# An antibody Fv against a Herpetosiphon Roadblock/LAMTOR2 domain-containing protein

The target is a Roadblock/LAMTOR2 domain-containing protein from Herpetosiphon.

Target sequence: MSDLEHLQSLVEDAFLEAPLMYANGFINGLGSTDAYTVLQTNGRAVAVVNMSLPVAKTLGQGLLAMIAAYEQQTGETVATLDQIHGR

Starting Fv, numbered sequentially along each chain: VH: EVKLEESGGGLVQPGGSMKLSCAASGFLFRIYNMNWVRQSPEKGLEWVAEIGSFLGRRAIYYAESVKERFTILRDDSKSSVYLQMNSLRAEDTGIYYCSRLSLLFLGDFFYVMIVWGAGTTVTVSS VL: DIQMTQSPTSLSASVGETVTITCRTSENVGNWFTWYQQKQGKSPQVLVYNTDNLEDGVPSRFSGSGSGTQYSLKINSLQPEDFGTYYCQHLKGRSRTFGGGTKLEIK

Predicted complex (target, then binder):
Amino acid sequence: MSDLEHLQSLVEDAFLEAPLMYANGFINGLGSTDAYTVLQTNGRAVAVVNMSLPVAKTLGQGLLAMIAAYEQQTGETVATLDQIHGR
Amino acid sequence: EVKLEESGGGLVQPGGSMKLSCAASGFLFRIYNMNWVRQSPEKGLEWVAEIGSFLGRRAIYYAESVKERFTILRDDSKSSVYLQMNSLRAEDTGIYYCSRLSLLFLGDFFYVMIVWGAGTTVTVSS
Amino acid sequence: DIQMTQSPTSLSASVGETVTITCRTSENVGNWFTWYQQKQGKSPQVLVYNTDNLEDGVPSRFSGSGSGTQYSLKINSLQPEDFGTYYCQHLKGRSRTFGGGTKLEIK
């Protein structure tokens, strides 16, 4: 399967070349034509990712779809941060 | 070229211990989940253990038949996965394969084990 | 955990026949289901993954199907090179359970 191998190669290259960030928190915001996400580790900002609105929308939809597929395949339920904190 | 190479098999007495090694090359080992699978004439292929990459917090899973006797380990600096086998039984005799689990992508949301080593033989006998 | 029953354990068929191998699971395992062919002295090779996707280089006479608790591998127009042992596997959750295998012999 050439598509899987290609995607795996792209991800491997990214892990070798791009900064690796861990985040356990975030702040989302909007500009005029962009969305941004401040990635946080233990309340401290570690990166800001600025995206066009179409990219941000597509990424958000993709992340939700992947979590839904994970839940369906495993039978597990992934809690949101609000749910973990009891609100 | 993507390659997995098992070693460390041999003859061992019941109740003994043995450590298997699997050396990986040709791919970025640290981002892939790795598995041990064994094979005997009596049972065929039998999954043994999986260790996750750092992306999965190195989550570890074992088959019930080996739980608490076997320990799967990885060393990302050496691109290697290991299987420490203790309290060995005759039923543990077989060929032990190392295999790489695929990554998950939204458009290809499935695991598959395409990459396998050639195996190393473990014989548990008096 | 999840029980896997593969049938038949062995099968003998003539070139040109169609054969079907079946695996049943004790609970729904979804679409993460793989079929392997193993030749004597070799490691297993993927034939079909994700229930019905053919691996590159696998002839179209092979096909996979199933859902829920029952999965099948079908080989149309059996060829001499198809002899060997076949295994199913599910990859649901925390386990990667294999079926017991089917030895296919060509008459």

No binding was measured; all structures and outcomes here are computed predictions.

## The heavy-chain loops

The first variant combines heavy Y32N, L55M, L103T and F110Q, and its affinity is estimated to be close to that of the starting design, which remains the incumbent. In CDR-H1, heavy Y32 rests against target Q8 and E12 and hydrogen-bonds to E12, whereas the shorter asparagine bonds only to Q8. Heavy M55 still covers target F15, T103 gives up the leucine's hold on target Q8 and V11, and Q110 meets target L4 instead of M1. The pose shifts, and heavy R30 loses its hydrogen bond to the target F15 backbone. New packing by heavy L104 and F105 may offset the losses.

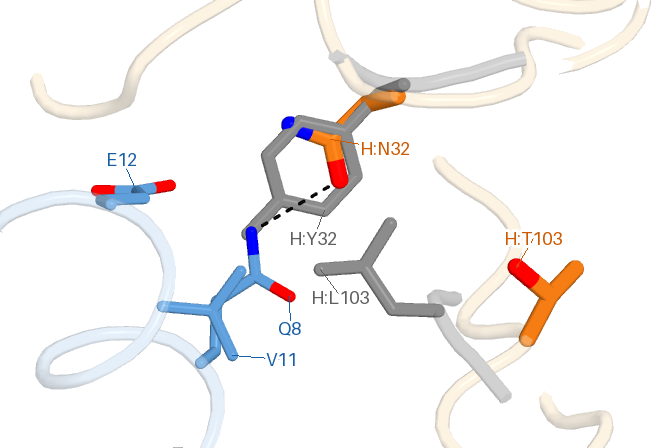
Heavy Y32N and L103T near target Q8, V11 and E12, with old side chains in gray, new ones in orange and target residues in blue. Here and below, any dashes link polar atoms that lie close in one sampled model; only those that persist from model to model count as bonds in the text.

If heavy L106S is made in CDR-H3, the binder is expected to bind about equally well, so the incumbent stands. The leucine lies against target A65 and M66, and the small, polar serine retains only M66. A large hydrophobic side chain seems dispensable here in this pose.

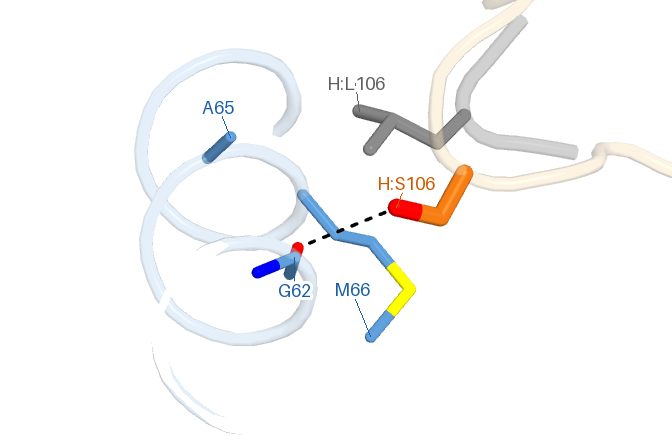
Heavy L106S with target G62, A65 and M66.

Heavy Y32R is predicted to weaken the interaction and is dropped. Arginine trades the ring's packing for a hydrogen bond to target Q8 and a salt bridge with E12. Although heavy R100 also pairs with target E5, the pose shifts, heavy F54 leaves target F15 and L20, and heavy R30 loses its backbone bond. The charge pairs may not repay this disruption, but the Y32N variant tolerates similar losses, so the explanation is incomplete.

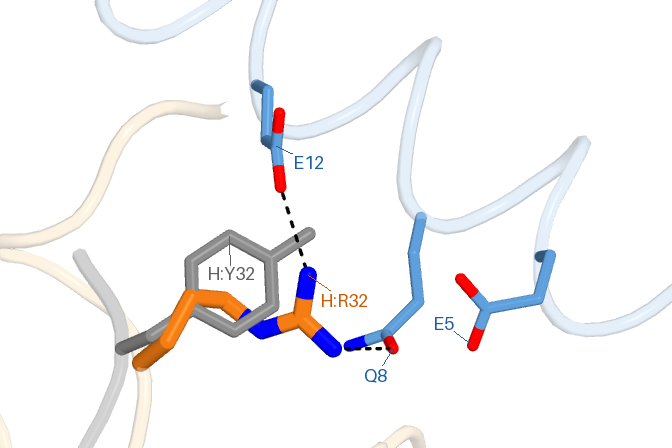
Heavy Y32R with target E5, Q8 and E12.

The heavy R57Y variant's affinity is estimated to be close to the incumbent's, and the swap is not retained. This CDR-H2 arginine hydrogen-bonds to target Y22, which the tyrosine only grazes. Either the bond is worth little, or new contacts from light Y49 and E55 to target M1 compensate.

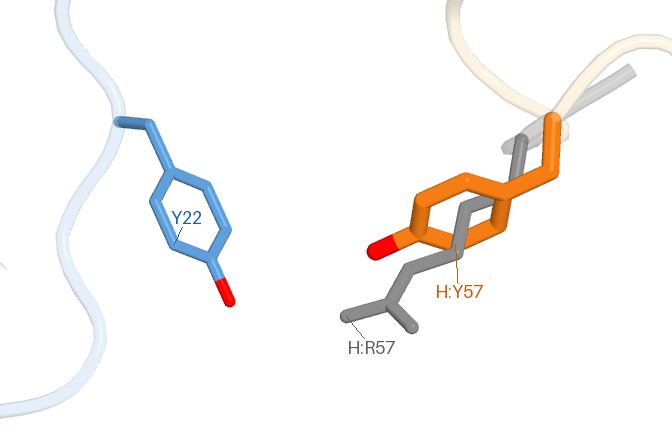
Heavy R57Y beside target Y22.

## CDR-H3 and the light chain

If heavy L103V and L106S are made together with light W32F and E55M, predicted binding is about the same, and the incumbent stays. Heavy V103 loses the leucine's contacts with target Q8 and V11, and S106 merely brushes target L7. In the shifted pose, heavy F105 moves from target L4, L7 and Q8 to A65 and M66, while heavy L104 picks up L7. The loop's hydrophobic residues appear able to cover for one another. Light F32 still lies against target Q73, and light M55 makes no lasting contact.

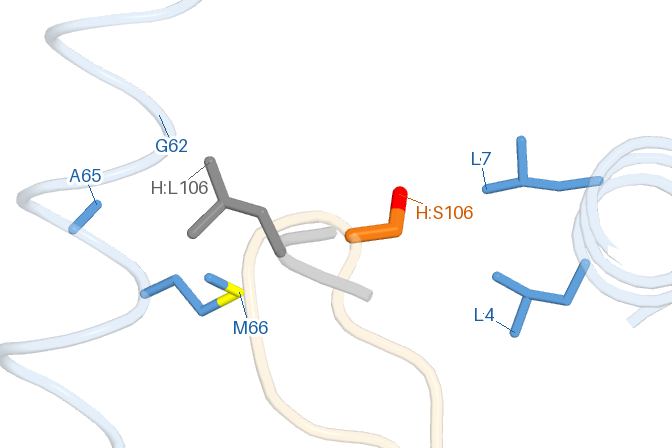
Heavy L106S with target L4, L7, G62, A65 and M66.

Heavy F110L leaves the modelled interaction essentially alone and is set aside. The phenylalanine rests on target M1, while the leucine finds no stable partner. Chain ends are often mobile, which may make this contact cheap to lose.

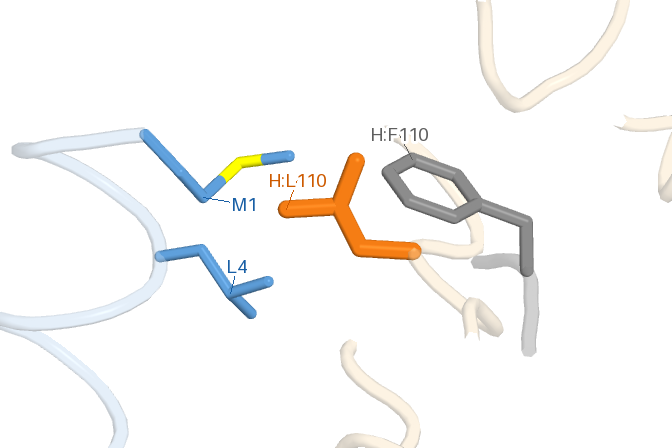
Heavy F110L near target M1 and L4.

The light G30Y variant's affinity is estimated to be higher, and it becomes the incumbent. The CDR-L1 glycine scarcely reaches target Q73, but tyrosine supplies a ring that lies against Q72. Light W32 gains packing on target A69 and a hydrogen bond to Q72, and heavy Y111 meets Q73. Fuller coverage of this helix plausibly outweighs the lost contact between heavy F54 and target L20.

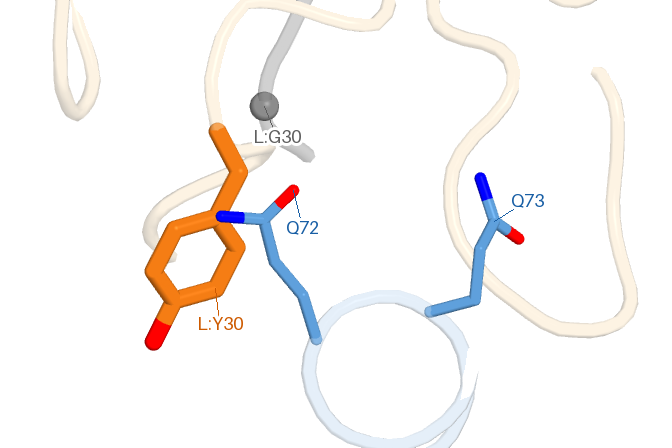
Light G30Y with target Q72 and Q73.

## CDR-H1 and the other loops

If heavy L28I, I31S, R100M and L106V are made, the binder is predicted to bind far worse, and the swaps are discarded. In the incumbent, heavy L28 and I31 cover target E12, F15 and L16, L106 contributes hydrophobic packing, and R100 only skims target Q8. Serine at heavy 31 removes nonpolar surface, which could matter beside target F15. The variant cannot be placed reliably, however, and no single swap can be blamed.

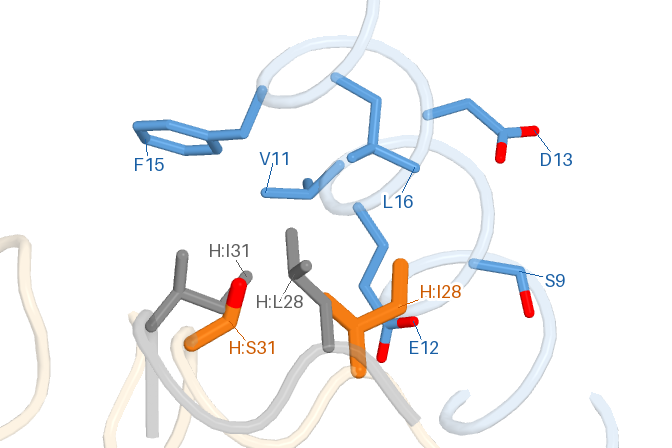
Heavy L28I and I31S, laid onto the earlier design's pose, with target S9, V11, E12, D13, F15 and L16.

Combining heavy Y32K, L55D and S102R with light W32V greatly weakens the predicted interaction, so the incumbent is unchanged. The swaps remove the rings that meet target E12 and Q73, replace a leucine on target F15 with a carboxylate, and put a long, charged side chain near target L4. Any of these could be costly, but with no dependable pose the cause stays open.

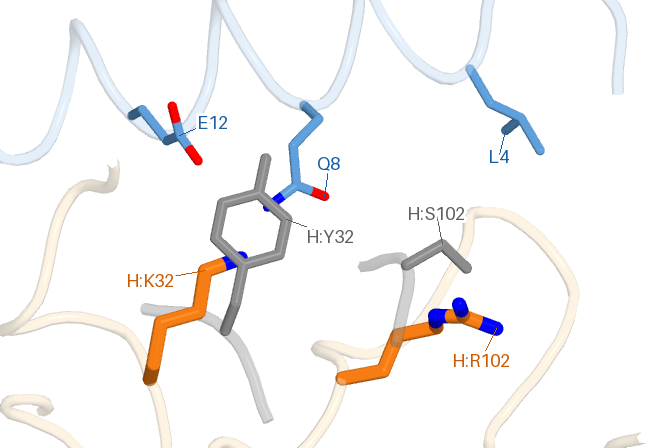
Heavy Y32K and S102R with target L4, Q8 and E12.

The heavy F27K variant's affinity is estimated to be lower than the incumbent's, and it is not kept. The phenylalanine hardly contacts target E12, whereas lysine lies along S9 and E12, hydrogen-bonds to S9 and forms a salt bridge with D13. Meanwhile, heavy L28 and R30 lose their hydrogen bonds to target E12 and the F15 backbone. The ring may support the shape of CDR-H1, a role that direct contacts would not reveal.

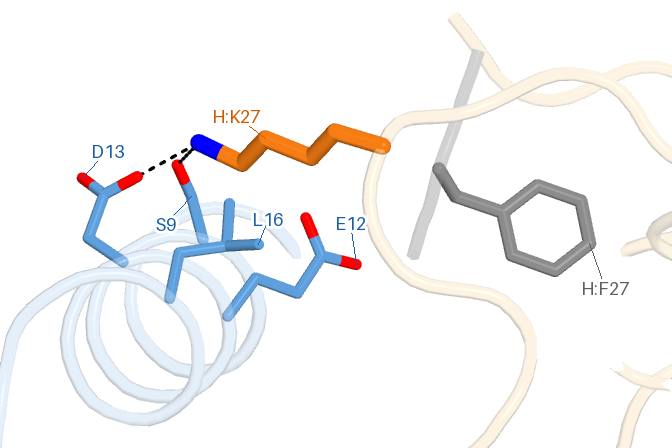
Heavy F27K with target S9, E12, D13 and L16.

If heavy I114M is made, the binder is expected to bind about as well, and the incumbent holds. This CDR-H3 isoleucine lies against target M1, while methionine just grazes L4. Once again, contact with the target's first residue seems expendable.

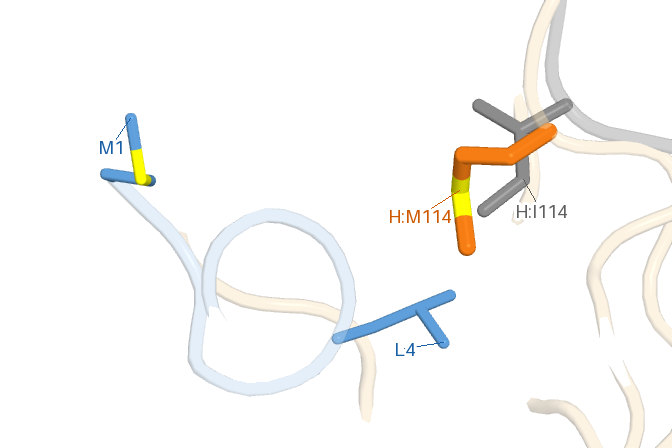
Heavy I114M near target M1 and L4.

Heavy L28V, R30N and F109I, together with light K92S, sharply weaken the modelled interaction and are dropped. The swaps shorten the leucine on target E12 and L16 and remove the arginine that bonds to the F15 backbone. They also replace heavy F109, which in this incumbent sits on target D3, L4 and L7, and light K92, which only brushes Q72 and Q73. A disturbed CDR-H1 is one possible cause, but no trustworthy pose emerges to confirm it.

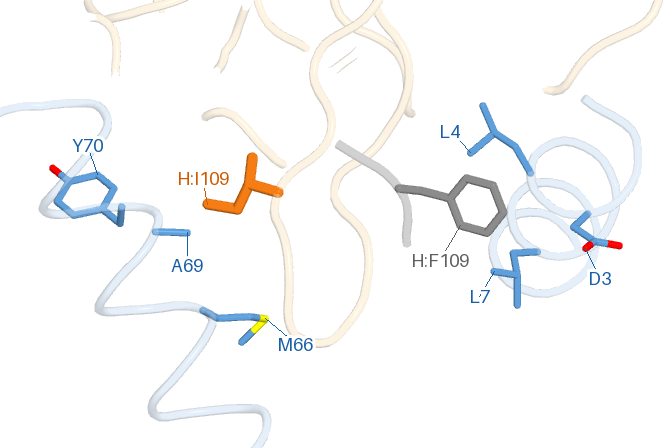
Heavy F109I, laid onto the earlier design's pose, with target D3, L4, L7, M66, A69 and Y70.

## CDR-H3 and the two target helices

The variant with heavy S102L, F109L and I114D plus light W32F has a higher estimated affinity, and all four swaps pass to the new incumbent. Heavy S102 barely reaches target L4 and Q8, whereas leucine packs against both. Heavy L109 sits on target A69 rather than D3, L4 and L7, and D114 leaves target M1 and only skims Q8. Light F32 keeps target Q73 but loses the tryptophan's contacts with A69 and Q72. As the pose shifts, heavy L103 releases target Q8, heavy L104 gains L4, and heavy F54 regains L20. Better nonpolar coverage of target L4 is a reasonable explanation, though no swap can be credited alone.

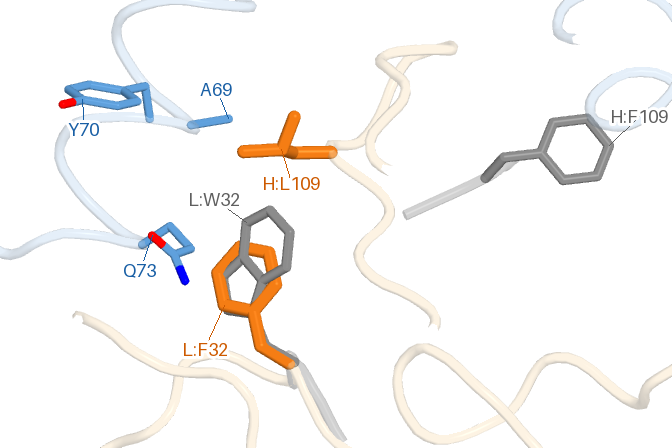
Heavy F109L and light W32F, with the old binder laid onto the new pose, beside target A69, Y70 and Q73.

If heavy L28H, R100F, L102Y and L104F are made, predicted binding is far worse, and the incumbent is retained. Heavy L102 and L104 both fit against target L4 and Q8, where larger rings might crowd each other. Histidine puts a polar ring where heavy L28 meets target E12 and L16, and heavy R100 had little contact to lose. The variant's placement is too uncertain to separate these effects.

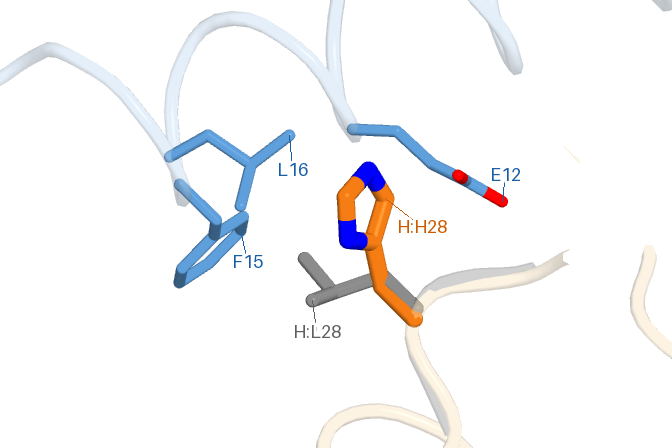
Heavy L28H, laid onto the earlier design's pose, with target E12, F15 and L16.

Heavy F110I strengthens the predicted interaction and is carried forward. Both side chains lie against target L4, and light D56 gains a hydrogen bond to target S2. The compact isoleucine may fit this pose better, though the contacts explain little. The neutral F110L swap was made in a different background, so the two are not directly comparable.

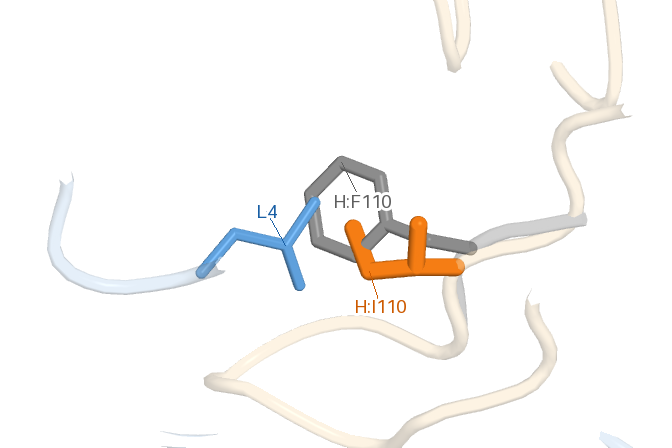
Heavy F110I beside target L4.

## The overall interface

The best design carries heavy S102L, F109L, F110I and I114D with light G30Y and W32F. It is predicted to bind far better than the start, with a confidently modelled interface.

Final sequence: VH: EVKLEESGGGLVQPGGSMKLSCAASGFLFRIYNMNWVRQSPEKGLEWVAEIGSFLGRRAIYYAESVKERFTILRDDSKSSVYLQMNSLRAEDTGIYYCSRLLLLFLGDLIYVMDVWGAGTTVTVSS VL: DIQMTQSPTSLSASVGETVTITCRTSENVYNFFTWYQQKQGKSPQVLVYNTDNLEDGVPSRFSGSGSGTQYSLKINSLQPEDFGTYYCQHLKGRSRTFGGGTKLEIK

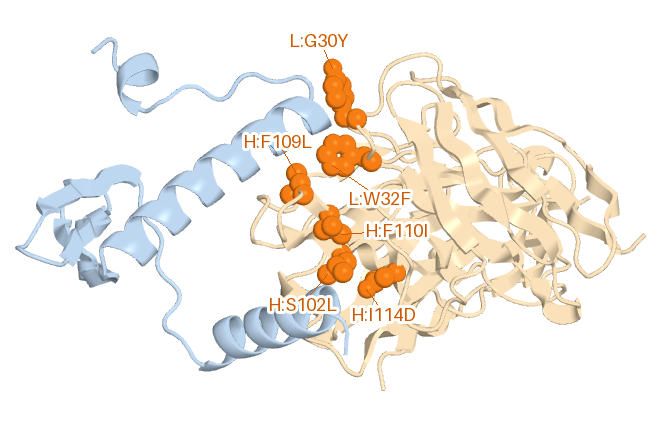
The final complex, with the target in pale blue, the binder in pale orange and side chains that differ from the start as orange spheres.

The predictions favor hydrophobic CDR-H3 side chains spanning two target helices. Heavy L102, L104, L106 and I110 gather around target L4, while heavy F105 and L109 cover target A65, M66, A69 and Y70. They also favor aromatic rings against target Q72 and Q73, supplied by light Y30, light F32 and heavy Y111. Alongside these, the CDR-L3 backbone hydrogen-bonds to target Q73, and light R94 pairs with target E76.

Around target E12, F15 and L16, the predictions favor keeping the nonpolar heavy L28, I31, F54 and L55, along with the hydrogen bonds from heavy R30 and Y32. Every variant that alters heavy L28 fares far worse in the model, though always in company with other swaps. Contacts with target M1 and Y22 appear optional. The clearest thing to avoid is trading the aromatic heavy F27 or Y32 for a basic residue: F27K and Y32R each gain a salt bridge yet lower the predicted affinity.